User: How can a small protein cover exposed, greasy side chains on a set of strands while also satisfying the polar backbone beside them? That is the problem posed by this bacterial SPOR domain-containing protein.

Target: MKLATLILSLSFIFFYGCSGNDEYIEIQVKDVIDIKSTFSDPENPNLVYMWSAPISKAELVPEFEIKDNIFYFSPLEVGAYEITLNIQTDSGKEIAVENFNFLAMDFIAKSEKKYKPSTFPSKELRQKKIMEKPYYTVQVYAKPVKDEAISESNKLFDFGFEDVYIEEYMHNGTMFWRVRTGFFNTKNKAEKHKEKISKALKIKVNDLWTVNVK

Starting minibinder: MVKEIEIAPDEGKDKHYVALILSDGSKYFVKLSQADAAISIFERQGFKITKKALKKLKKLKKSA

Predicted starting complex, target first:
């Protein structure tokens, strides 16, 4: 179990880091995540491993423990958490810096939500929350028909999708109404979200768009 | 303005680790066996360990 957990964690981290992007690894709040550096240097046997405290904007201080150079981490609330490992020789030469970026979410509470269609659908535009770029989102609708955009937005909301919003976009004098849902730090997560939408609303996957907002 | 290093135990989790708390607000966790090397690294960056912190470190080394 521990070995399989370490292998999966390493594979997951390396997979998302192969492009060199500052990507966040999604984790479940209150789960314990273990982080182990694989860095070693046979020519420098006395490396100093300096783990930062988890950096976050969360109000609740995350739980963490370091044992045998394994960083055990458990976020207490939803949010971003960043841990840095600085690796130096005992003379102070920096050999490596490793960054571990996590986005803590509550997948268990989300999956236990029961769908209930709205009896009185909203006729208002759903506004986008402020979100720091870059991110990926899924676009479900982009046409110059306001009432259709509102209808598509309400369908997404009624099926339990969160972060549903309508953006206005002026193109060559014509107002387009873009219905989007989700904020994801990777393309793969947005693609998985797209598949969920396709299944729930019975829309062809090819009629949905993954958008990289830069 | 004063760059200092303070020492704290690893909050009871693993007594083979120690927290280095820098006066700029940063906090680092290192093996107790590597604490002297880590302190030297920060001293080269202009931080100074306090006498109080040195006494704490000495006590932690004896109890480990």
């Amino acid at each position: 179990m521990k070995l399989a957990t370490l292998i999966l964690s390493l594979s997951f981290i390396f997979f998302y880091g192969c492009s060199g992007n500052d990507e966040y690894i999604e984790i479940q709040v209150k789960d314990v995540i273990d982080i182990k550096s694989t860095f070693s240097d046979p020519e420098n046997p006395n490396l100093v491993y300096m783990w930062s405290a988890p950096i976050s904007k969360a109000e609740l201080v995350p739980e963490f423990e370091i044992k045998d150079n394994i960083f055990y981490f458990s976020p207490l609330e939803v949010g971003a958490y960043e841990i840095t490992l600085n690796i130096q020789t005992d003379s102070g030469k920096e050999i490596a810096v490793e960054n571990f970026n996590f986005l803590a979410m509550d997948f268990i509470a989300k999956s236990e939500k029961k769908y209930k269609p709205s009896t009185f659908p909203s006729k208002e535009l759903r506004q986008k929350k402020i979100m720091e770029k870059p991110y990926y989102t899924v676009q479900v609708y982009a046409k110059p028909v306001k009432d259709e955009a509102i209808s598509e937005s309400n369908k997404l909301f009624d099926f339990g999708f969160e972060d549903v919003y309508i953006e206005e976009y002026m193109h060559n004098g014509t107002m387009f109404w873009r219905v989007r849902t989700g904020f994801f730090n990777t393309k793969n997560k947005a693609e998985k979200h797209k598949e969920k939408i396709s299944k729930a609303l019975k829309i062809k996957v090819n009629d949905l768009w993954t958008v990289n907002v830069k | 303005m004063v760059k200092e290093i303070e020492i704290a135990p690893d909050e009871g989790k693993d007594k083979h680790y120690v927290a280095l708390i820098l006066s700029d607000g940063s906090k680092y966790f290192v093996k107790l066996s590597q604490a002297d090397a880590a302190i030297s690294i920060f001293e080269r960056q202009g931080f100074k360990i306090t006498k109080k912190a040195l006494k704490k470190l000495k006590k932690l080394k004896k109890s480990a």

Expert: The starting binder pairs a strand with target W51 and A53 and rests a helix against target V48 and M50. It is the baseline until a mutant improves on it. All structures and binding effects here are computed estimates, not measurements.

User: In D14->S + K59->R, binder loop residue D14 starts out grazing target I66, K67 and D68, while K59 has no stable contact. Tighter or looser binding?

Expert: Much looser, by prediction, so the baseline stays. The mutant has no reliable placement on the target, and those faint original contacts don't explain why.

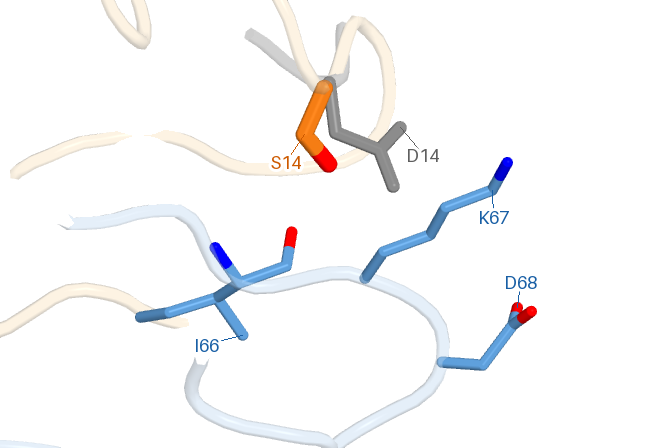
D14->S overlaid on the baseline pose near target I66, K67 and D68, with the old side chain gray, the new one orange and target residues blue. Each close-up shows one of several predicted models, with close polar atoms joined by dashes; the text follows the consensus of the predictions, so the two can differ.

User: D10->F + D14->S + K27->V changes two loop aspartates that skim target I66, plus a strand residue paired with target A53. Is it predicted to improve on the baseline?

Expert: Yes, and all three edits carry forward. Binder F10 lies against target F64, E65 and I66, binder K13 and S14 make backbone hydrogen bonds to target E65, and V27 preserves the strand pairing. The new ring plausibly covers nonpolar surface better than aspartate, though no edit is isolated.

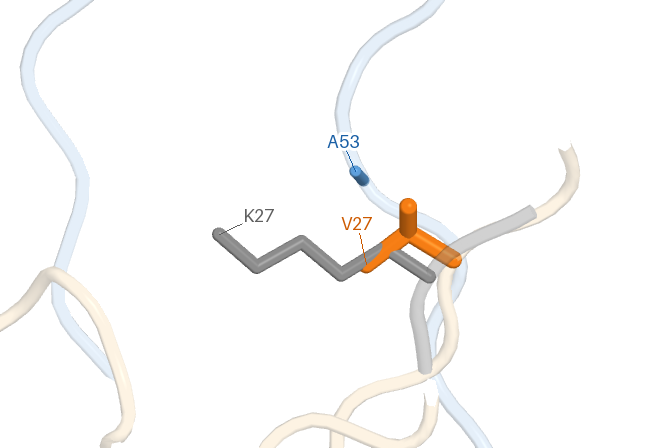
K27->V beside target A53.

User: What's the verdict on H16->N + K62->R? Neither old residue, one in a loop and one in the second helix, steadily touches the target.

Expert: Favourable: predicted binding improves, making this the baseline. The new residues make no steady contact either, but binder S14 gains hydrogen bonds to target E65 and the backbone of target I66. The effect may be indirect, through the loop's shape.

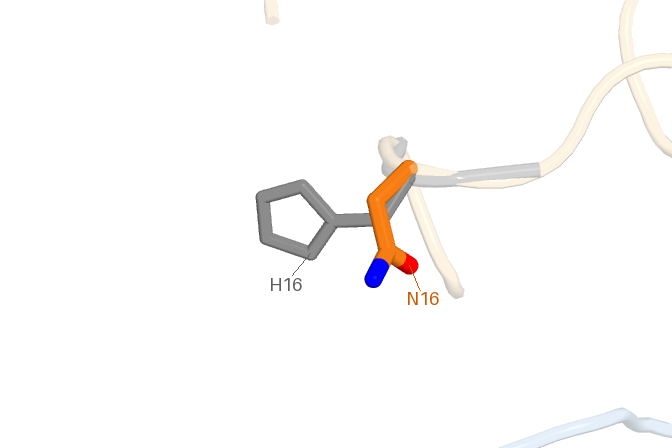
H16->N, with the old binder overlaid on the new pose and no target residue close enough to draw.

User: In the binder's first helix, S40 has no regular partner and F42 rests on target M50. Tighter or looser after S40->R + F42->L?

Expert: Neither, really, in the prediction, and the baseline stands. R40 only brushes target D90, while L42 still meets target M50, suggesting that this contact doesn't require a ring.

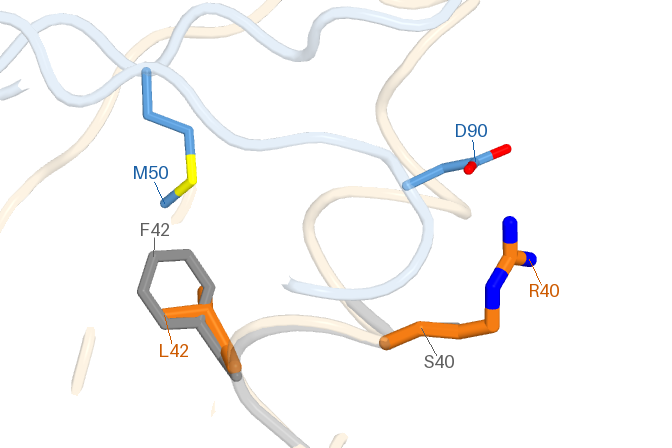
S40->R + F42->L with target M50 and D90.

User: In E11->I + Y28->F + F42->D, the old E11 contacts target F64, while Y28 and F42 both contact target M50. Is an improvement expected?

Expert: No, a step backward, so none is kept. I11 retains target F64, and F28 touches target M50 and S52, but D42 hardly reaches that methionine. A carboxylate is probably a poor partner for its greasy side chain, although the other edits may contribute.

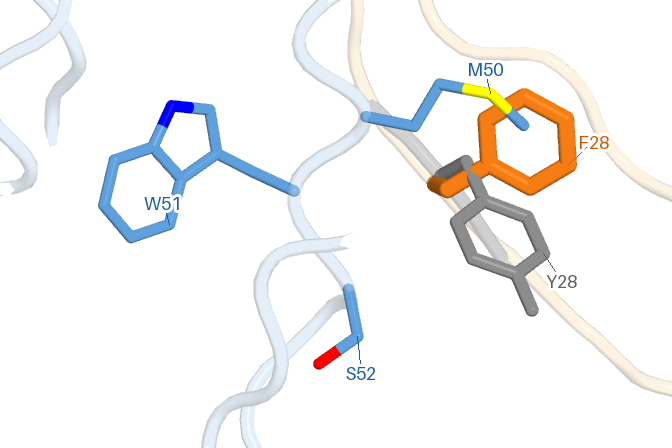
Y28->F beside target M50, W51 and S52.

User: What's the verdict on D24->E + A37->L? Binder D24 has no steady contact, and A37, in the first helix, lightly touches target V48 and D90.

Expert: Unfavourable, with weaker predicted binding, so the baseline holds. E24 remains unengaged. L37 presses against both target residues, but binder Q34 loses its hydrogen bond to the backbone of target Y49. The extra bulk may nudge the helix out of position.

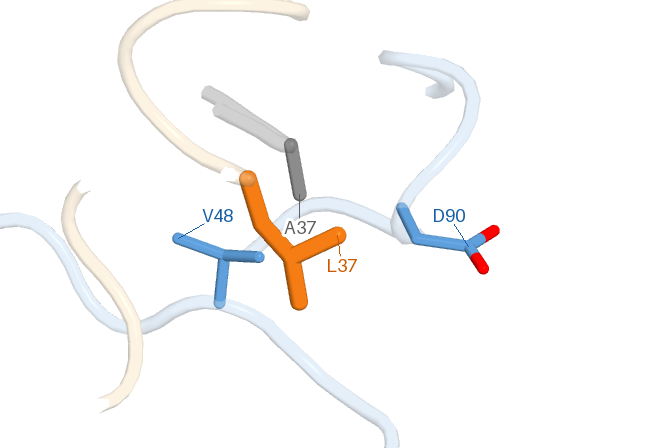
A37->L beside target V48 and D90.

User: Binder K13 bonds through its backbone to target E65. Q34 bonds to the target backbone at L47 and Y49 and touches V48, and I41 sits against target V48, M50 and Q88. Tighter or looser after K13->H + Q34->F + I41->H?

Expert: Far looser, as modelled, and the mutant is dropped. No dependable pose emerges. Phenylalanine cannot make glutamine's side-chain hydrogen bonds, and histidine is more polar than isoleucine, so either could undermine the helix's hold.

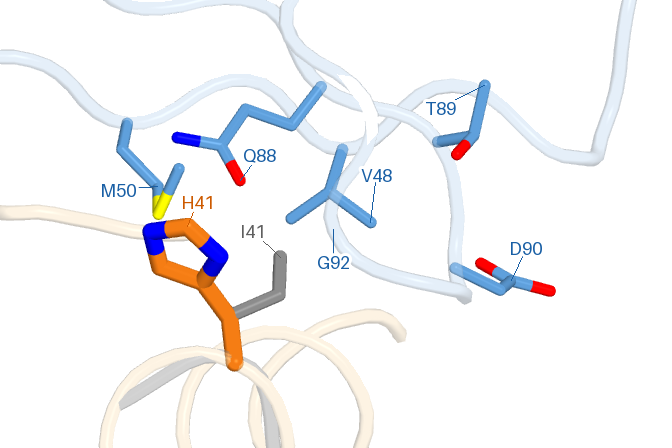
I41->H overlaid on the baseline pose near target V48, M50 and Q88.

User: I21->Y + Q34->F replaces that same hydrogen-bonding glutamine, along with a strand residue lacking steady target contact. Is this a predicted improvement?

Expert: No, a large step backward, again without a reliable pose, and neither edit is kept. Both mutants containing F34 fare badly, which suggests the glutamine's amide matters. Still, Y21 could separately disturb the binder's fold.

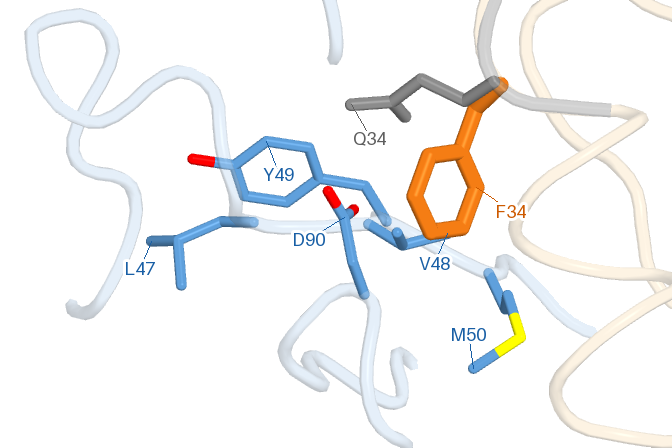
Q34->F overlaid on the baseline pose near target L47, V48 and Y49.

User: What's the verdict on D24->F + V27->S + A38->M? Binder D24 is unengaged, V27 pairs with target A53, and A38 skims target V48 and M50.

Expert: Strongly unfavourable for predicted binding, leaving the baseline as it is. With no trustworthy pose, explanations are tentative: serine favors strands less than valine does, and methionine may crowd the helix against the target.

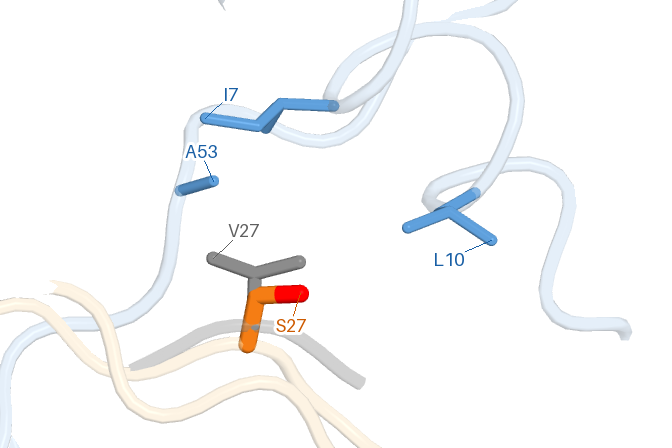
V27->S overlaid on the baseline pose near target I7, L10 and A53.

User: Binder S14 hydrogen-bonds to target E65 and I66, and I41 covers target V48, M50 and Q88. Tighter or looser after S14->G + I41->V?

Expert: Much looser in the prediction, so both are discarded. The binder shifts, G14 has no lasting contact, and V41 keeps only target Q88. Losing a hydroxyl in the loop and a carbon in the helix probably weakens two separate parts of the interface.

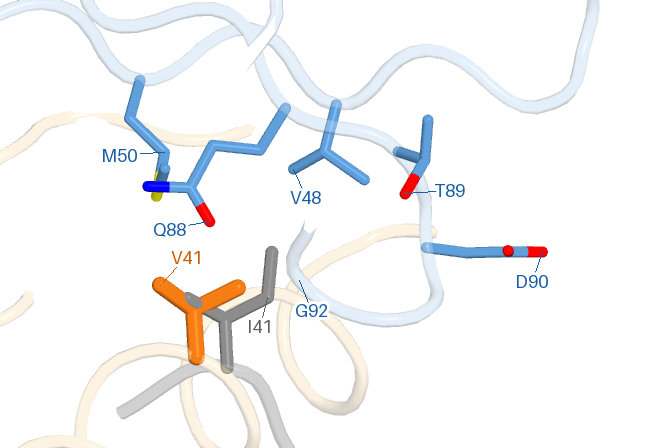
I41->V near target V48, M50 and Q88.

User: E11->P + S14->D + R44->Q changes that serine, the glutamate against target F64, and a helix arginine bonded to the backbone of target D90 and S91. Is it expected to beat the baseline?

Expert: No, it is roughly equal and isn't adopted. P11 still meets target F64, D14 keeps only its backbone bond to target E65, and Q44 bonds to target S91. Binder A38 gains contact with target M50, perhaps offsetting the lost hydrogen bonds.

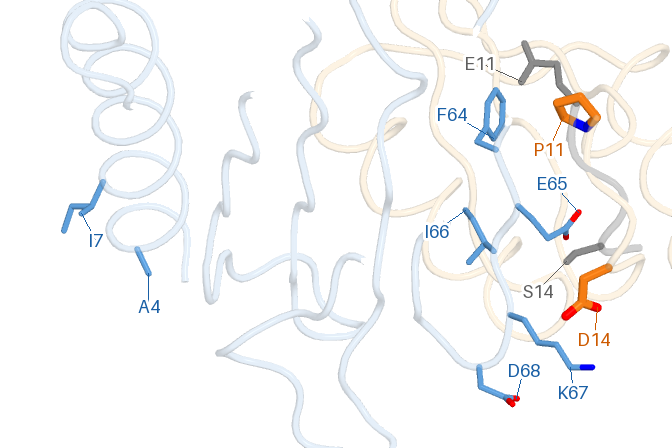
E11->P + S14->D near target F64, E65, I66 and K67.

User: What's the verdict on V2->P + F42->L + R44->Q? Binder V2 has no stable contact, F42 leans on target M50, and R44 bonds to target D90 and S91.

Expert: Favourable: computed binding improves, and this becomes the baseline. L42 stays against target M50, and Q44 bonds to the backbone of target S91. Each of those edits also appears in a neutral mutant, so P2 or the combination may matter. The contacts don't explain the gain.

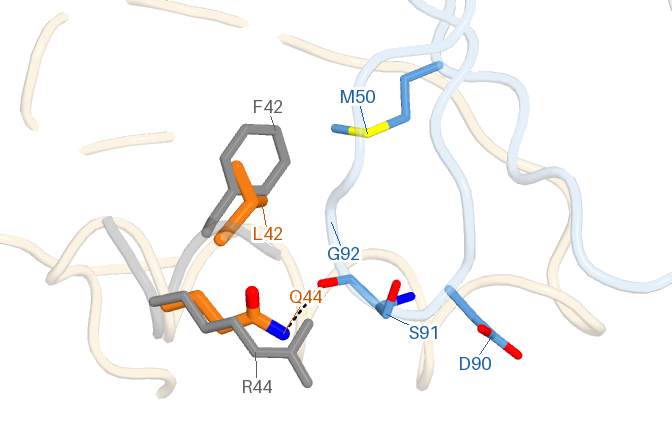
F42->L + R44->Q with target M50, D90 and S91.

User: Binder E11 touches target F64, G12 grazes target F64 and E65, and Q45 just reaches target Q88. Tighter or looser after E11->W + G12->L + Q45->N?

Expert: Far looser, by prediction, so the baseline remains. W11 and N45 have no steady partners, L12 adds no contact, and binder V27 no longer nestles against target A53. The loop may need a bend that glycine allows and bulky residues resist.

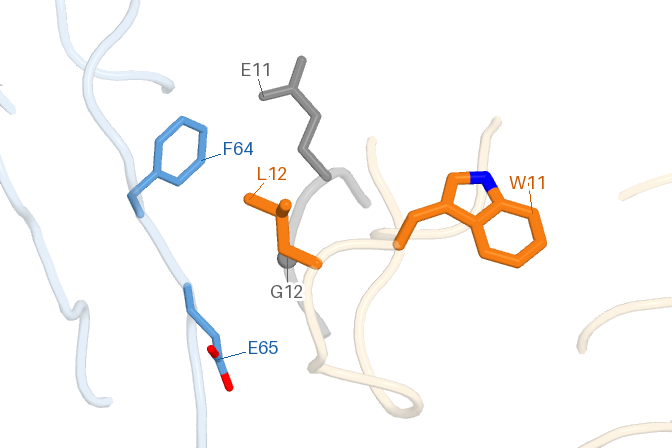
E11->W + G12->L beside target F64 and E65.

User: F10->D + S14->D + V27->K restores three starting residues. F10 now covers target F64, E65 and I66, S14 bonds to the latter two, and V27 pairs with target A53. Is an improvement predicted?

Expert: No, a large step backward, and it is set aside. D10 loses the ring's contacts, D14 lies against target K67 instead, and binder K13 loses its bond to target E65. K27 retains the strand pairing. Since D14 also occurs in a neutral mutant, losing the phenylalanine is the likeliest cause.

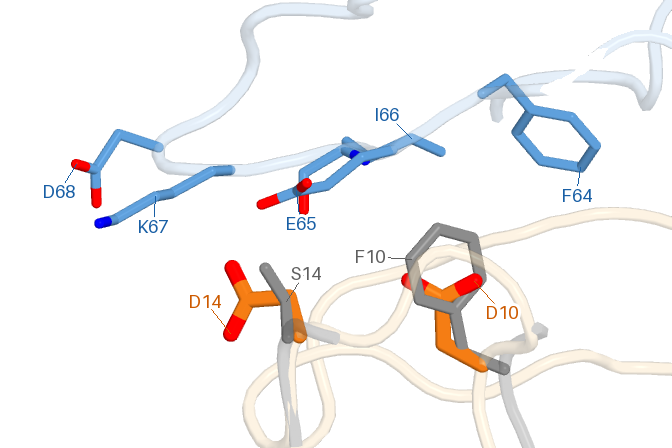
F10->D + S14->D near target F64, E65, I66 and K67.

User: What's the verdict on Y17->W + F29->Y + L42->M? Binder Y17 touches target I66 and bonds to the backbone of target N69. F29 pairs with target W51 amid S52, A53, F64, I66 and F71, and L42 meets target M50.

Expert: Unfavourable, with weaker modelled binding, so nothing carries forward. W17 adds contact with target W51 but loses the hydrogen bond. Y29 keeps the pairing but loses target F71. M42 only grazes target M50, which binder Y28 also leaves, and Q34 loses its bond to target Y49. The larger aromatics may shift the fit at their neighbors' expense.

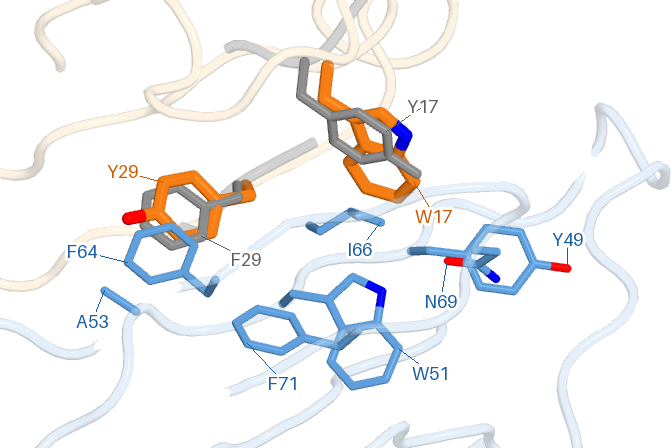
Y17->W + F29->Y among target W51, F64, I66, N69 and F71.

User: Binder M1 has no steady contact, E11 rests on target F64, and K13 bonds through its backbone to target E65. Tighter or looser after M1->G + E11->P + K13->E?

Expert: Tighter, as predicted, and all three join the baseline. G1 stays unengaged, while P11 and E13 keep the old contacts, though binder F29 loses target F71. Proline might steady the loop, but it also appears in a neutral mutant, and the contacts leave the gain unexplained.

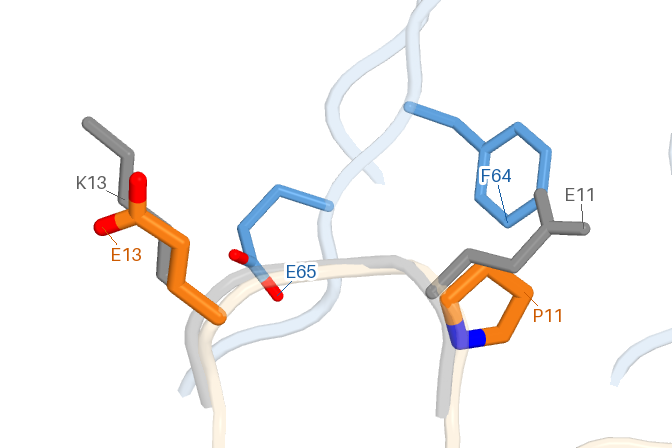
E11->P + K13->E beside target F64 and E65.

User: Which design is best overall?

Expert: That latest baseline, which is predicted to bind far better than the start.

Final sequence: GPKEIEIAPFPGESKNYVALILSDGSVYFVKLSQADAAISILEQQGFKITKKALKKLKKLKRSA

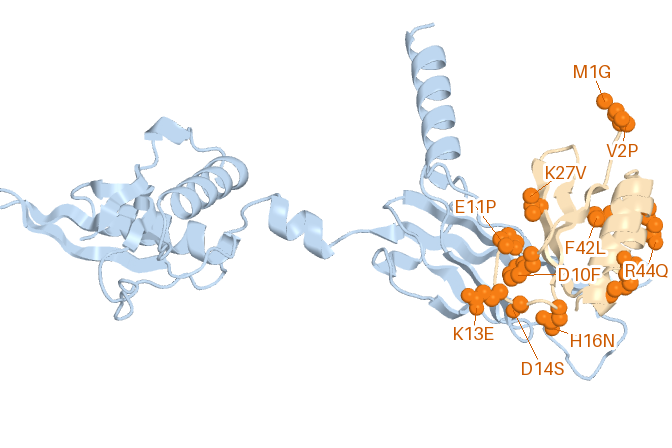
The whole final complex, with the target pale blue, the binder pale orange and side chains that differ from the start as orange spheres.

User: So what does this target want from a binder?

Expert: The predictions favor a strand whose V27 and F29 pair with the target backbone at A53 and W51, with aromatic F10 and F29 covering target F64 and I66. Target V48 and M50 suit largely nonpolar partners, supplied by binder Y28, V30, A38, I41 and L42. Around these, the favored polar side chains reach target backbone: S14 to I66, Y17 to N69, Q34 to L47 and Y49, and Q44 to S91. The binder loop also hydrogen-bonds to target E65.

The predictions disfavor aspartate at binder positions 10 and 42, phenylalanine at 34, glycine at 14, serine at 27, a smaller or polar residue at 41, and added bulk at 12, 37 or 38. Because every mutant combines edits, each of these preferences remains an inference.